Editing a nanobody against a Fis family transcriptional regulator

Target, a Fis family transcriptional regulator: MIAKKARGKMERRLSAALTHACEQAKPQLPGFCWLTHEVDYQRFPESLVVTWVFDTHVNLAQALKGEARHSINDLTAEALADAGVDVSDASRHLDVDSEEDCQREHGGDWQRRLRSKPTRH

Starting nanobody, numbered sequentially along its chain: QWQLVESGGGLVQAGGSLRLSCTASGFTVSDNGMGWYRQTAGNEREWVAFILTSGKLLYADSVKGRFTISRDNAKNTVYLQMNSLKPEDTAVYYCAAQRRGMYPPKQYWGQGTPVTVSS

The two are predicted to dock like this:
């Protein structure tokens, strides 16, 4: 849980760190499209999830097989550390998805798709 | 700055065809996700078709087999070929770009081109 007065500052720090992570990822992750985060500040930092979105299901699967999986984890861990979020395992705070799967399963409605995802671990 | 300009809308009889065009400036259509949405009065915009950055084409079930999305990289333009049009396809059609490599995700929209399908 994080106090109401501090939530705006934390959101700004997360946004800055995730912007940097996104810029670092773009030239090195084939098929990478964008990333976002979701958080409930009443369950902070446990509820914080950073979702990395790839273009196709195939490119997502290839990223998860290769060095890109390590890069996503490291970039997430660095972003959280830069924002001042202390977590023991960044992999519990990240998820991956694809535009293709969202279009197929939710008609491209990312708000609906992101809300339907179970919390990882 | 990123701009999208749609054209090609108009009035057409049911069973007819139209081709919509969307010309981009300030960015390259092949580097980003590109798509078409439509909207009727009082409703949310509805996804129609999309070209992923990989070039893969996706369609809403309501338009499969009737509509074809394509792009011409030399003209920096995306098209929607609409065949076998129905009165239910009447809407304002919007071109959209999903900017690659963004946090938070960012979509850019054209002003829309109206399509009316009369019976």
């Amino acid at each position: 849980m994080i106090a109401k007065k501090a939530r705006g500052k934390m959101e700004r720090r997360l946004s800055a760190a995730l912007t940097h992570a996104c810029e670092q990822a773009k030239p090195q992750l084939p098929g990478f499209c964008w990333l976002t985060h979701e958080v409930d500040y009443q369950r902070f930092p446990e509820s914080l999830v950073v979702t990395w979105v790839f273009d196709t299901h195939v490119n997502l699967a290839q990223a998860l097989k290769g060095e890109a999986r390590h890069s996503i984890n490291d970039l997430t861990a660095e972003a959280l550390a830069d924002a001042g979020v202390d977590v023991s395992d960044a992999s519990r705070h990240l998820d991956v998805d694809s535009e293709e799967d969202c279009q197929r399963e939710h008609g491209g409605d990312w708000q609906r798709r992101l809300r339907s995802k179970p919390t990882r671990h | 700055q990123w701009q999208l300009v749609e054209s090609g809308g108009g009035l057409v009889q049911a069973g007819g065809s139209l081709r919509l065009s969307c010309t981009a400036s300030g960015f390259t259509v092949s580097d980003n996700g590109m798509g078409w949405y439509r909207q009727t009065a009082g409703n949310e915009r509805e996804w129609v078709a999309f070209i992923l950055t990989s070039g893969k084409l996706l369609y809403a079930d309501s338009v499969k087999g009737r509509f074809t999305i394509s792009r011409d990289n030399a003209k920096n333009t995306v098209y929607l070929q609409m065949n076998s049009l129905k009165p239910e396809d009447t809407a304002v059609y919007y071109c959209a770009a999903q900017r690659r490599g963004m946090y938070p995700p960012k979509q850019y929209w054209g002003q829309g081109t109206p399509v009316t399908v009369s019976s």

All structures and binding outcomes here are computer predictions, not measurements.

Consider p.Gln107Leu, in the binder's CDR3. Does it raise, lower or preserve predicted binding? It lowers it. Neither side chain holds a steady target contact, so local contacts do not explain the drop. Elsewhere, binder Gln98 gains a hydrogen bond to target Glu99, while binder Tyr103 loses one to target Ser15.

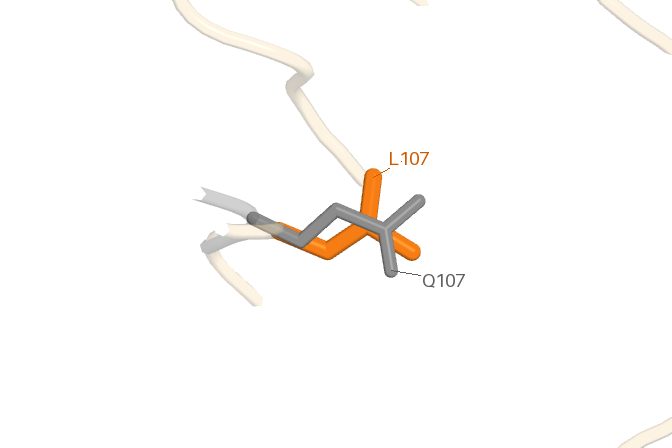
Close-up of p.Gln107Leu, with the old side chain gray and the new one orange; target residues, otherwise blue, are too distant to appear. The close-ups each come from a single predicted structure, whose polar contacts are dashed; only those that persist from model to model count as bonds in the text.

How does predicted binding shift, if at all, with p.Lys56Leu in CDR2? It shifts downward. Lysine lies against target Thr56 and Glu100 and forms a salt bridge with the latter. Leucine still touches Glu100 but cannot pair with its charge, which probably contributes to the loss.

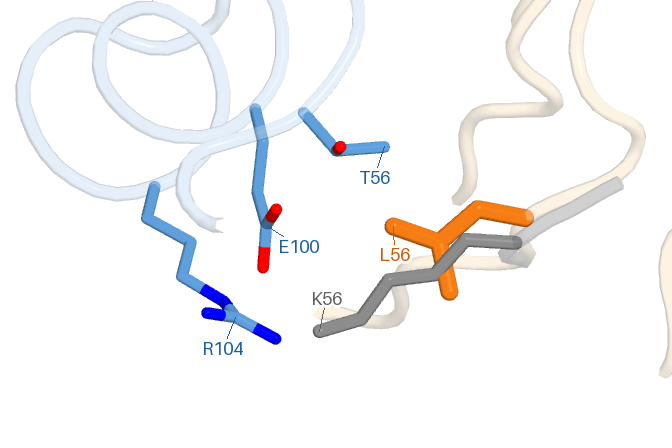
Edit p.Lys56Leu with target Thr56, Glu100 and Arg104.

Would you expect p.Leu52Ile, in CDR2, to destabilise the complex? Yes, it is likely destabilised. Leucine meets target Asp55 and Glu99, whereas isoleucine keeps only Asp55, and hydrogen bonds to target Asp55, Leu35 and Ser15 disappear elsewhere. Branching nearer the backbone may fit this spot poorly.

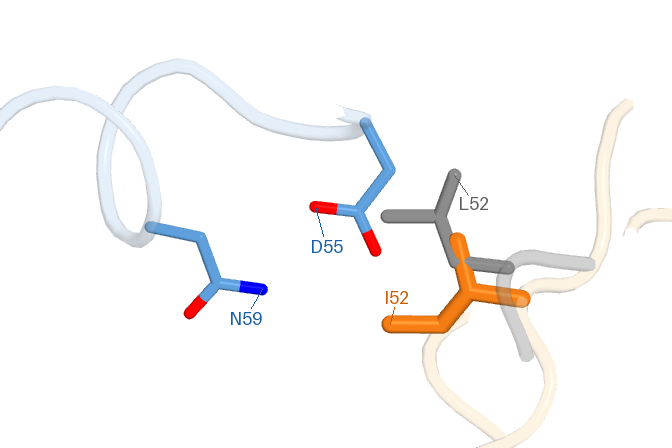
Edit p.Leu52Ile with target Asp55 and Asn59, the old binder laid onto the new pose.

Is p.Leu52Arg predicted to be better, worse or a tie? Far worse. Leucine's contacts with target Asp55 and Glu99 give way to a complex that cannot be modelled reliably. Acidic neighbours might seem to invite arginine, but both edits here suggest that shape matters more.

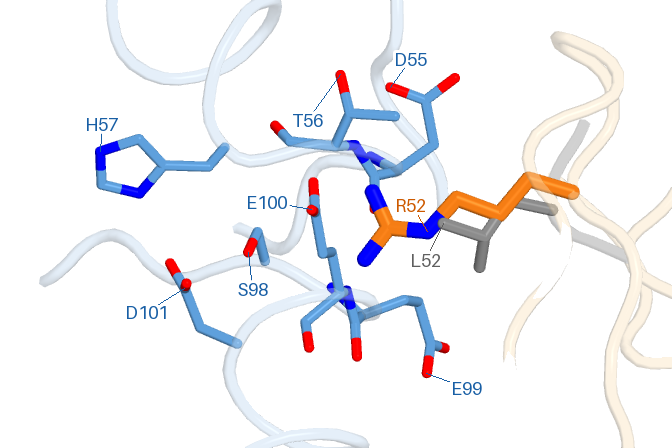
Edit p.Leu52Arg laid onto the earlier pose, with target residues including Asp55, Glu99 and Glu100.

Is p.Tyr103Leu, in CDR3, a gain-of-affinity edit? Yes, predicted affinity improves, and this variant replaces the start as the best design so far. Tyrosine hydrogen-bonds to target Ser15 and His37 and covers a patch including Leu18, Cys22 and Leu35. The smaller leucine rests against target Trp34 instead. The binder repositions, and its framework Tyr37 gains hydrogen bonds to target Gln103 and the Gly107 backbone, so the benefit may come from the new seating as a whole.

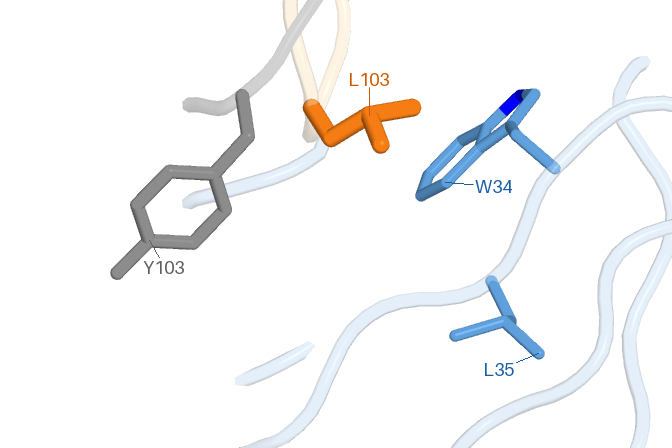
Edit p.Tyr103Leu with target Trp34 and Leu35, the old binder laid onto the new pose.

Does the CDR2 variant p.Ser54Ile retain less affinity than the best design so far? No, it is predicted to hold more, and the edit is kept. Serine touches target Asp55, while isoleucine also reaches Thr56. The larger, nonpolar side chain plausibly buries more of this target loop.

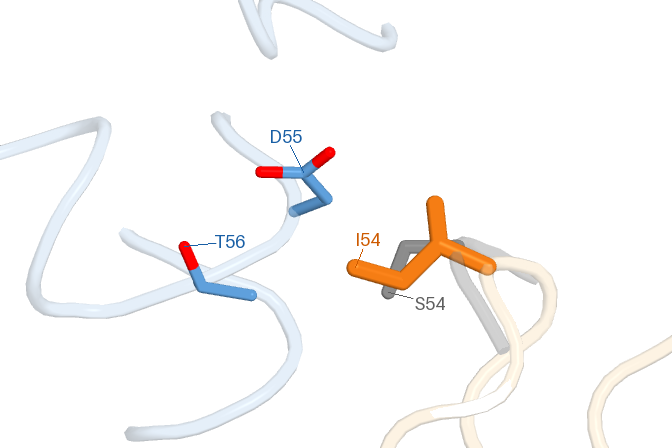
Edit p.Ser54Ile with target Asp55 and Thr56.

Consider p.Thr53Arg, also in CDR2. Does it raise, lower or preserve predicted binding? It roughly preserves it, and is not adopted. Neither residue steadily engages the target, which may be why the added bulk and charge matter little.

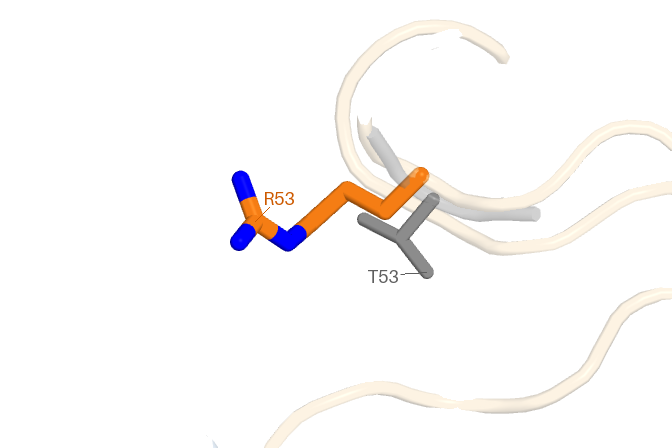
Edit p.Thr53Arg, with no target residue near enough to draw.

Can you tell how predicted binding shifts, if at all, with p.Lys56Asn? It shifts downward. The short, neutral asparagine only grazes target Thr56, giving up the salt bridge to Glu100. Together with the leucine variant here, this suggests that lysine's charge pairing outweighs any repulsion from nearby target Arg104.

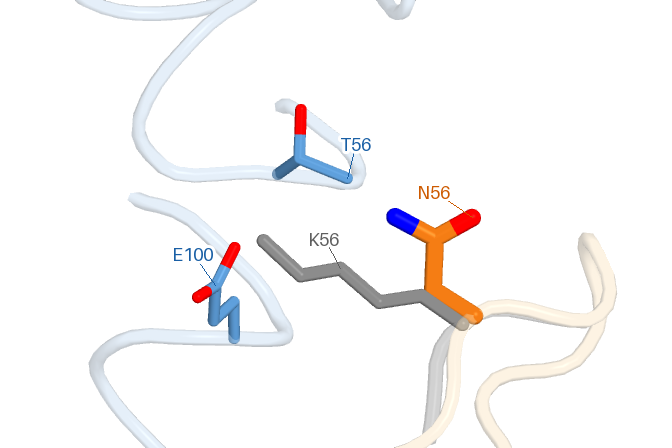
Edit p.Lys56Asn with target Thr56 and Glu100.

Would you expect p.Thr28Ala in CDR1, p.Ile54Pro and p.Leu57Pro in CDR2, and p.Gln107Leu in CDR3 together to destabilise the complex? No, stability likely stays about the same, and none is kept. Binder positions 28 and 57 have no steady target contact before or after. Binder Pro54 keeps target Asp55 but loses Thr56, and binder Leu107 cannot make the hydrogen bond that glutamine now offers the target Gly107 backbone. Binder Arg100 gains contact with target Cys33. Gains and losses may cancel, but individual effects cannot be separated.

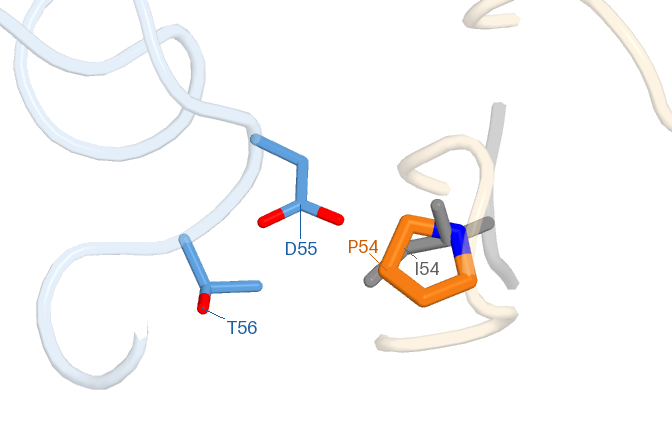
Edit p.Ile54Pro with target Asp55 and Thr56.

Which tag fits the prediction for p.Pro104Glu in CDR3: better, worse or tie? Worse. Proline sits against target Trp110, whereas glutamate only skims Thr36, Trp110 and Gln111, and binder Leu103 loses target Trp34. A flexible, charged side chain probably suits this aromatic surface less than a rigid, nonpolar ring.

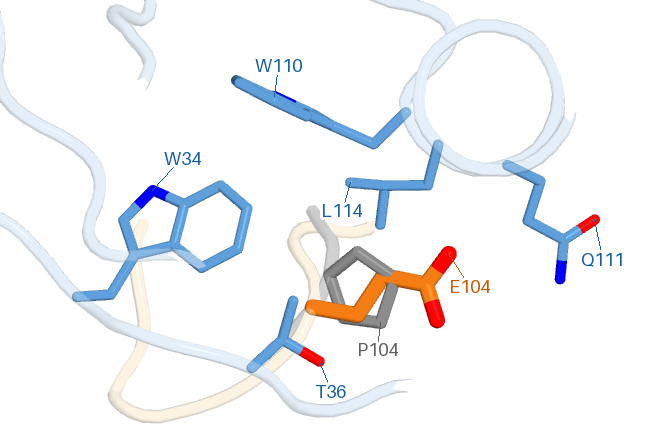
Edit p.Pro104Glu with target Trp34, Thr36, Trp110, Gln111 and Leu114.

Is p.Asn32His in CDR1, with p.Gln98Leu, p.Gly101Ser and p.Lys106Glu in CDR3, a gain-of-affinity combination? Yes, predicted affinity improves, and all four edits carry forward. Binder Gln98 only brushes target Gln103, Gly108 and Trp110, while leucine settles against Glu99. The other three positions lack steady target contacts either way. Still, no single edit can be credited, since they arrive together.

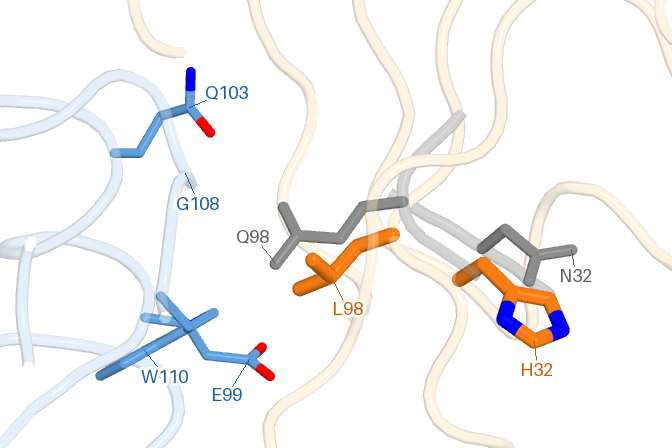
Edits p.Gln98Leu and p.Asn32His with target Glu99, Gln103, Gly108 and Trp110.

Does the CDR2 variant p.Leu58Asn retain less affinity than the best design so far? Yes, it is predicted to retain far less. Leucine lies along target Glu100 and Gln103 on a helix, and with asparagine the binder cannot be placed with any certainty. Nonpolar contact with the carbon stems of those side chains may be an important anchor.

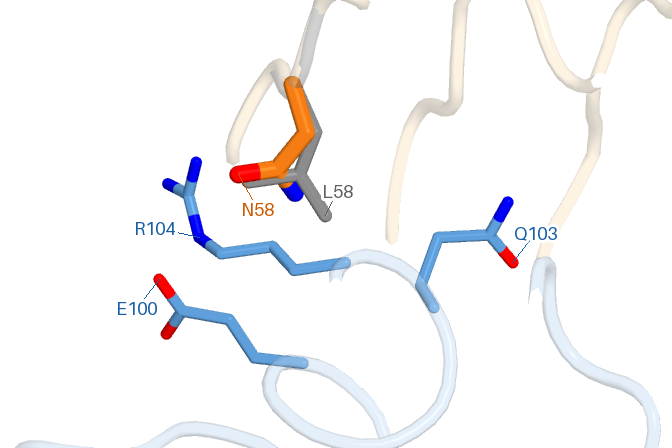
Edit p.Leu58Asn laid onto the earlier pose, with target Glu100, Gln103 and Arg104.

Consider p.Pro104Met. Does it raise, lower or preserve predicted binding? It lowers it. Proline by now nestles among target Trp34, Trp110 and Leu114, while methionine meets Gln111 instead. Binder Leu103 loses target Trp34, although binder Met102 picks up target Thr19 and Cys22. Hydrophobicity alone apparently cannot replace proline's shape.

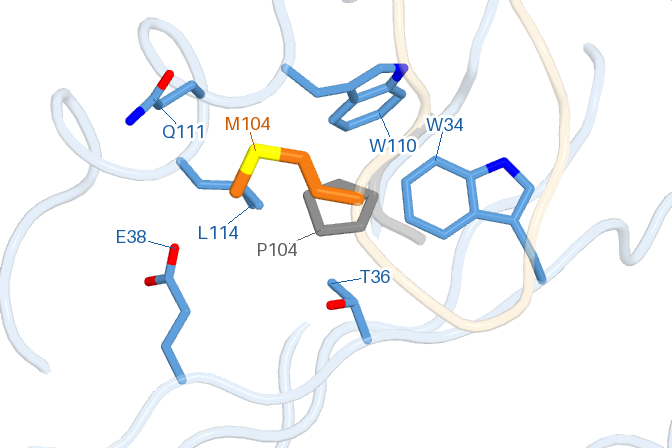
Edit p.Pro104Met with target residues including Trp34, Trp110, Gln111 and Leu114.

How does predicted binding shift, if at all, with p.Leu98Arg in CDR3? It hardly shifts, so leucine stays. Arginine turns simple contact with target Glu99 into a salt bridge, hydrogen-bonds to Gln103 and touches Gly108. Binder Gln107, however, loses its bond to the target Gly107 backbone. That loss and the cost of stripping water from a charge may offset the gains.

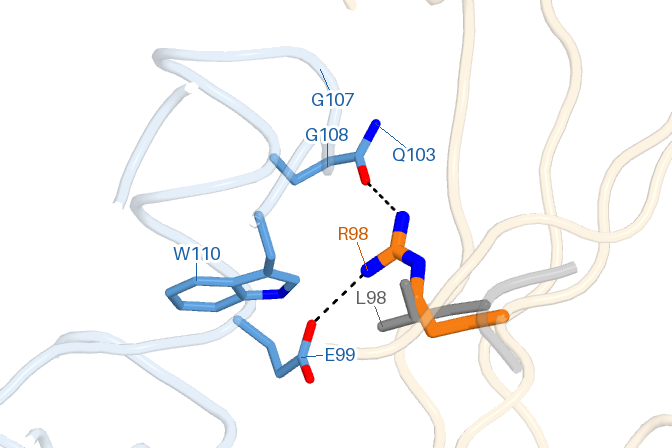
Edit p.Leu98Arg with target Glu99, Gln103, Gly107, Gly108 and Trp110.

Would you expect p.Pro104Phe to destabilise the complex? Yes, it is likely destabilised, and severely. Phenylalanine loses proline's hold on target Trp34, Trp110 and Leu114 and finds no lasting partner, while binder Leu103 moves from target Trp34 to Ser15 and Thr36. As with glutamate and methionine, the loop may miss proline's compactness and backbone constraint.

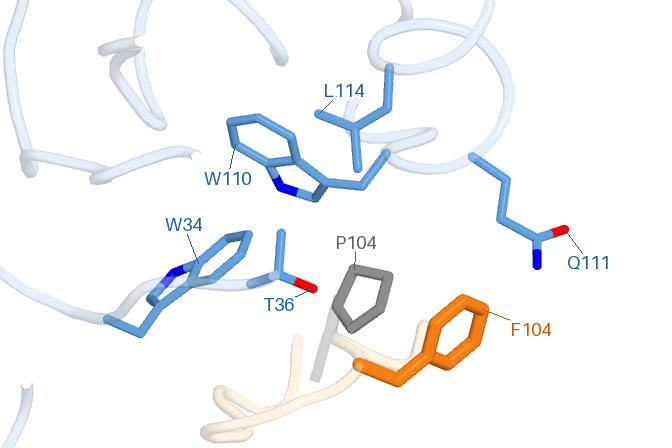
Edit p.Pro104Phe with target Trp34, Thr36, Trp110, Gln111 and Leu114.

How would you tag the prediction for p.Leu98Phe: better, worse or tie? A tie, so leucine again stays. Phenylalanine trades target Glu99 for Gly108, and binder Met102 gains target Cys22 and Glu23. Meanwhile, binder Arg100 loses its salt bridge to target Glu99, and binder Leu103 and Pro104 lose target Trp34 and Trp110, respectively. These changes may balance out.

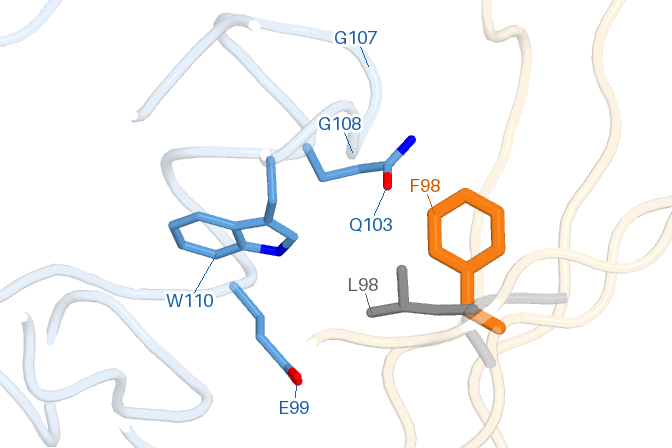
Edit p.Leu98Phe with target Glu99, Gln103, Gly107, Gly108 and Trp110.

The best design overall carries p.Asn32His, p.Ser54Ile, p.Gln98Leu, p.Gly101Ser, p.Tyr103Leu and p.Lys106Glu. It is predicted to bind far better than the start, with a confidently modelled interface.

Its sequence: QWQLVESGGGLVQAGGSLRLSCTASGFTVSDHGMGWYRQTAGNEREWVAFILTIGKLLYADSVKGRFTISRDNAKNTVYLQMNSLKPEDTAVYYCAALRRSMLPPEQYWGQGTPVTVSS

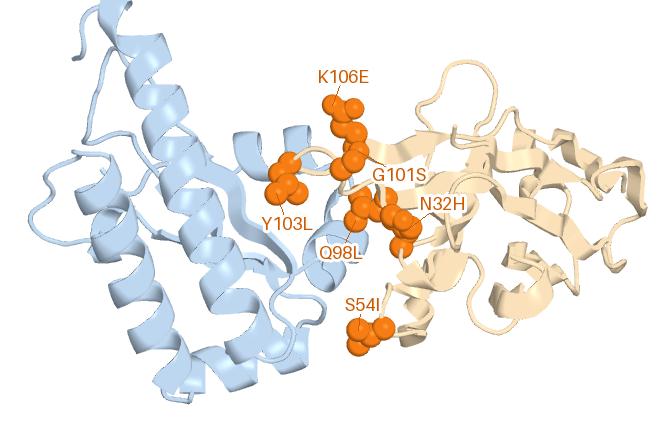
The final complex, with the target pale blue, the binder pale orange and side chains that differ from the start as orange spheres.

Against this target, the predictions favor a CDR2 that lays aliphatic side chains over the target's Asp55–Thr56 loop and the helix bearing Glu99, Glu100 and Gln103. That means binder Leu52, Ile54 and Leu58, with Lys56 supplying a positive charge for target Glu100. The framework contributes too: binder Tyr37 and Trp47 engage target Gln103 and Gly107, and binder Glu44 pairs with target Arg112, though no variant tests these positions.

In CDR3, the predictions favor leucine over tyrosine at binder position 103, followed by Pro104 and the untested Pro105, together covering the target's hydrophobic Trp34, Trp110 and Leu114. Binder position 98 accepts leucine, arginine or phenylalanine about equally. The binder edits to avoid are those that remove the charge of Lys56, put isoleucine or arginine at 52, put asparagine at 58, or replace Pro104 with a larger side chain.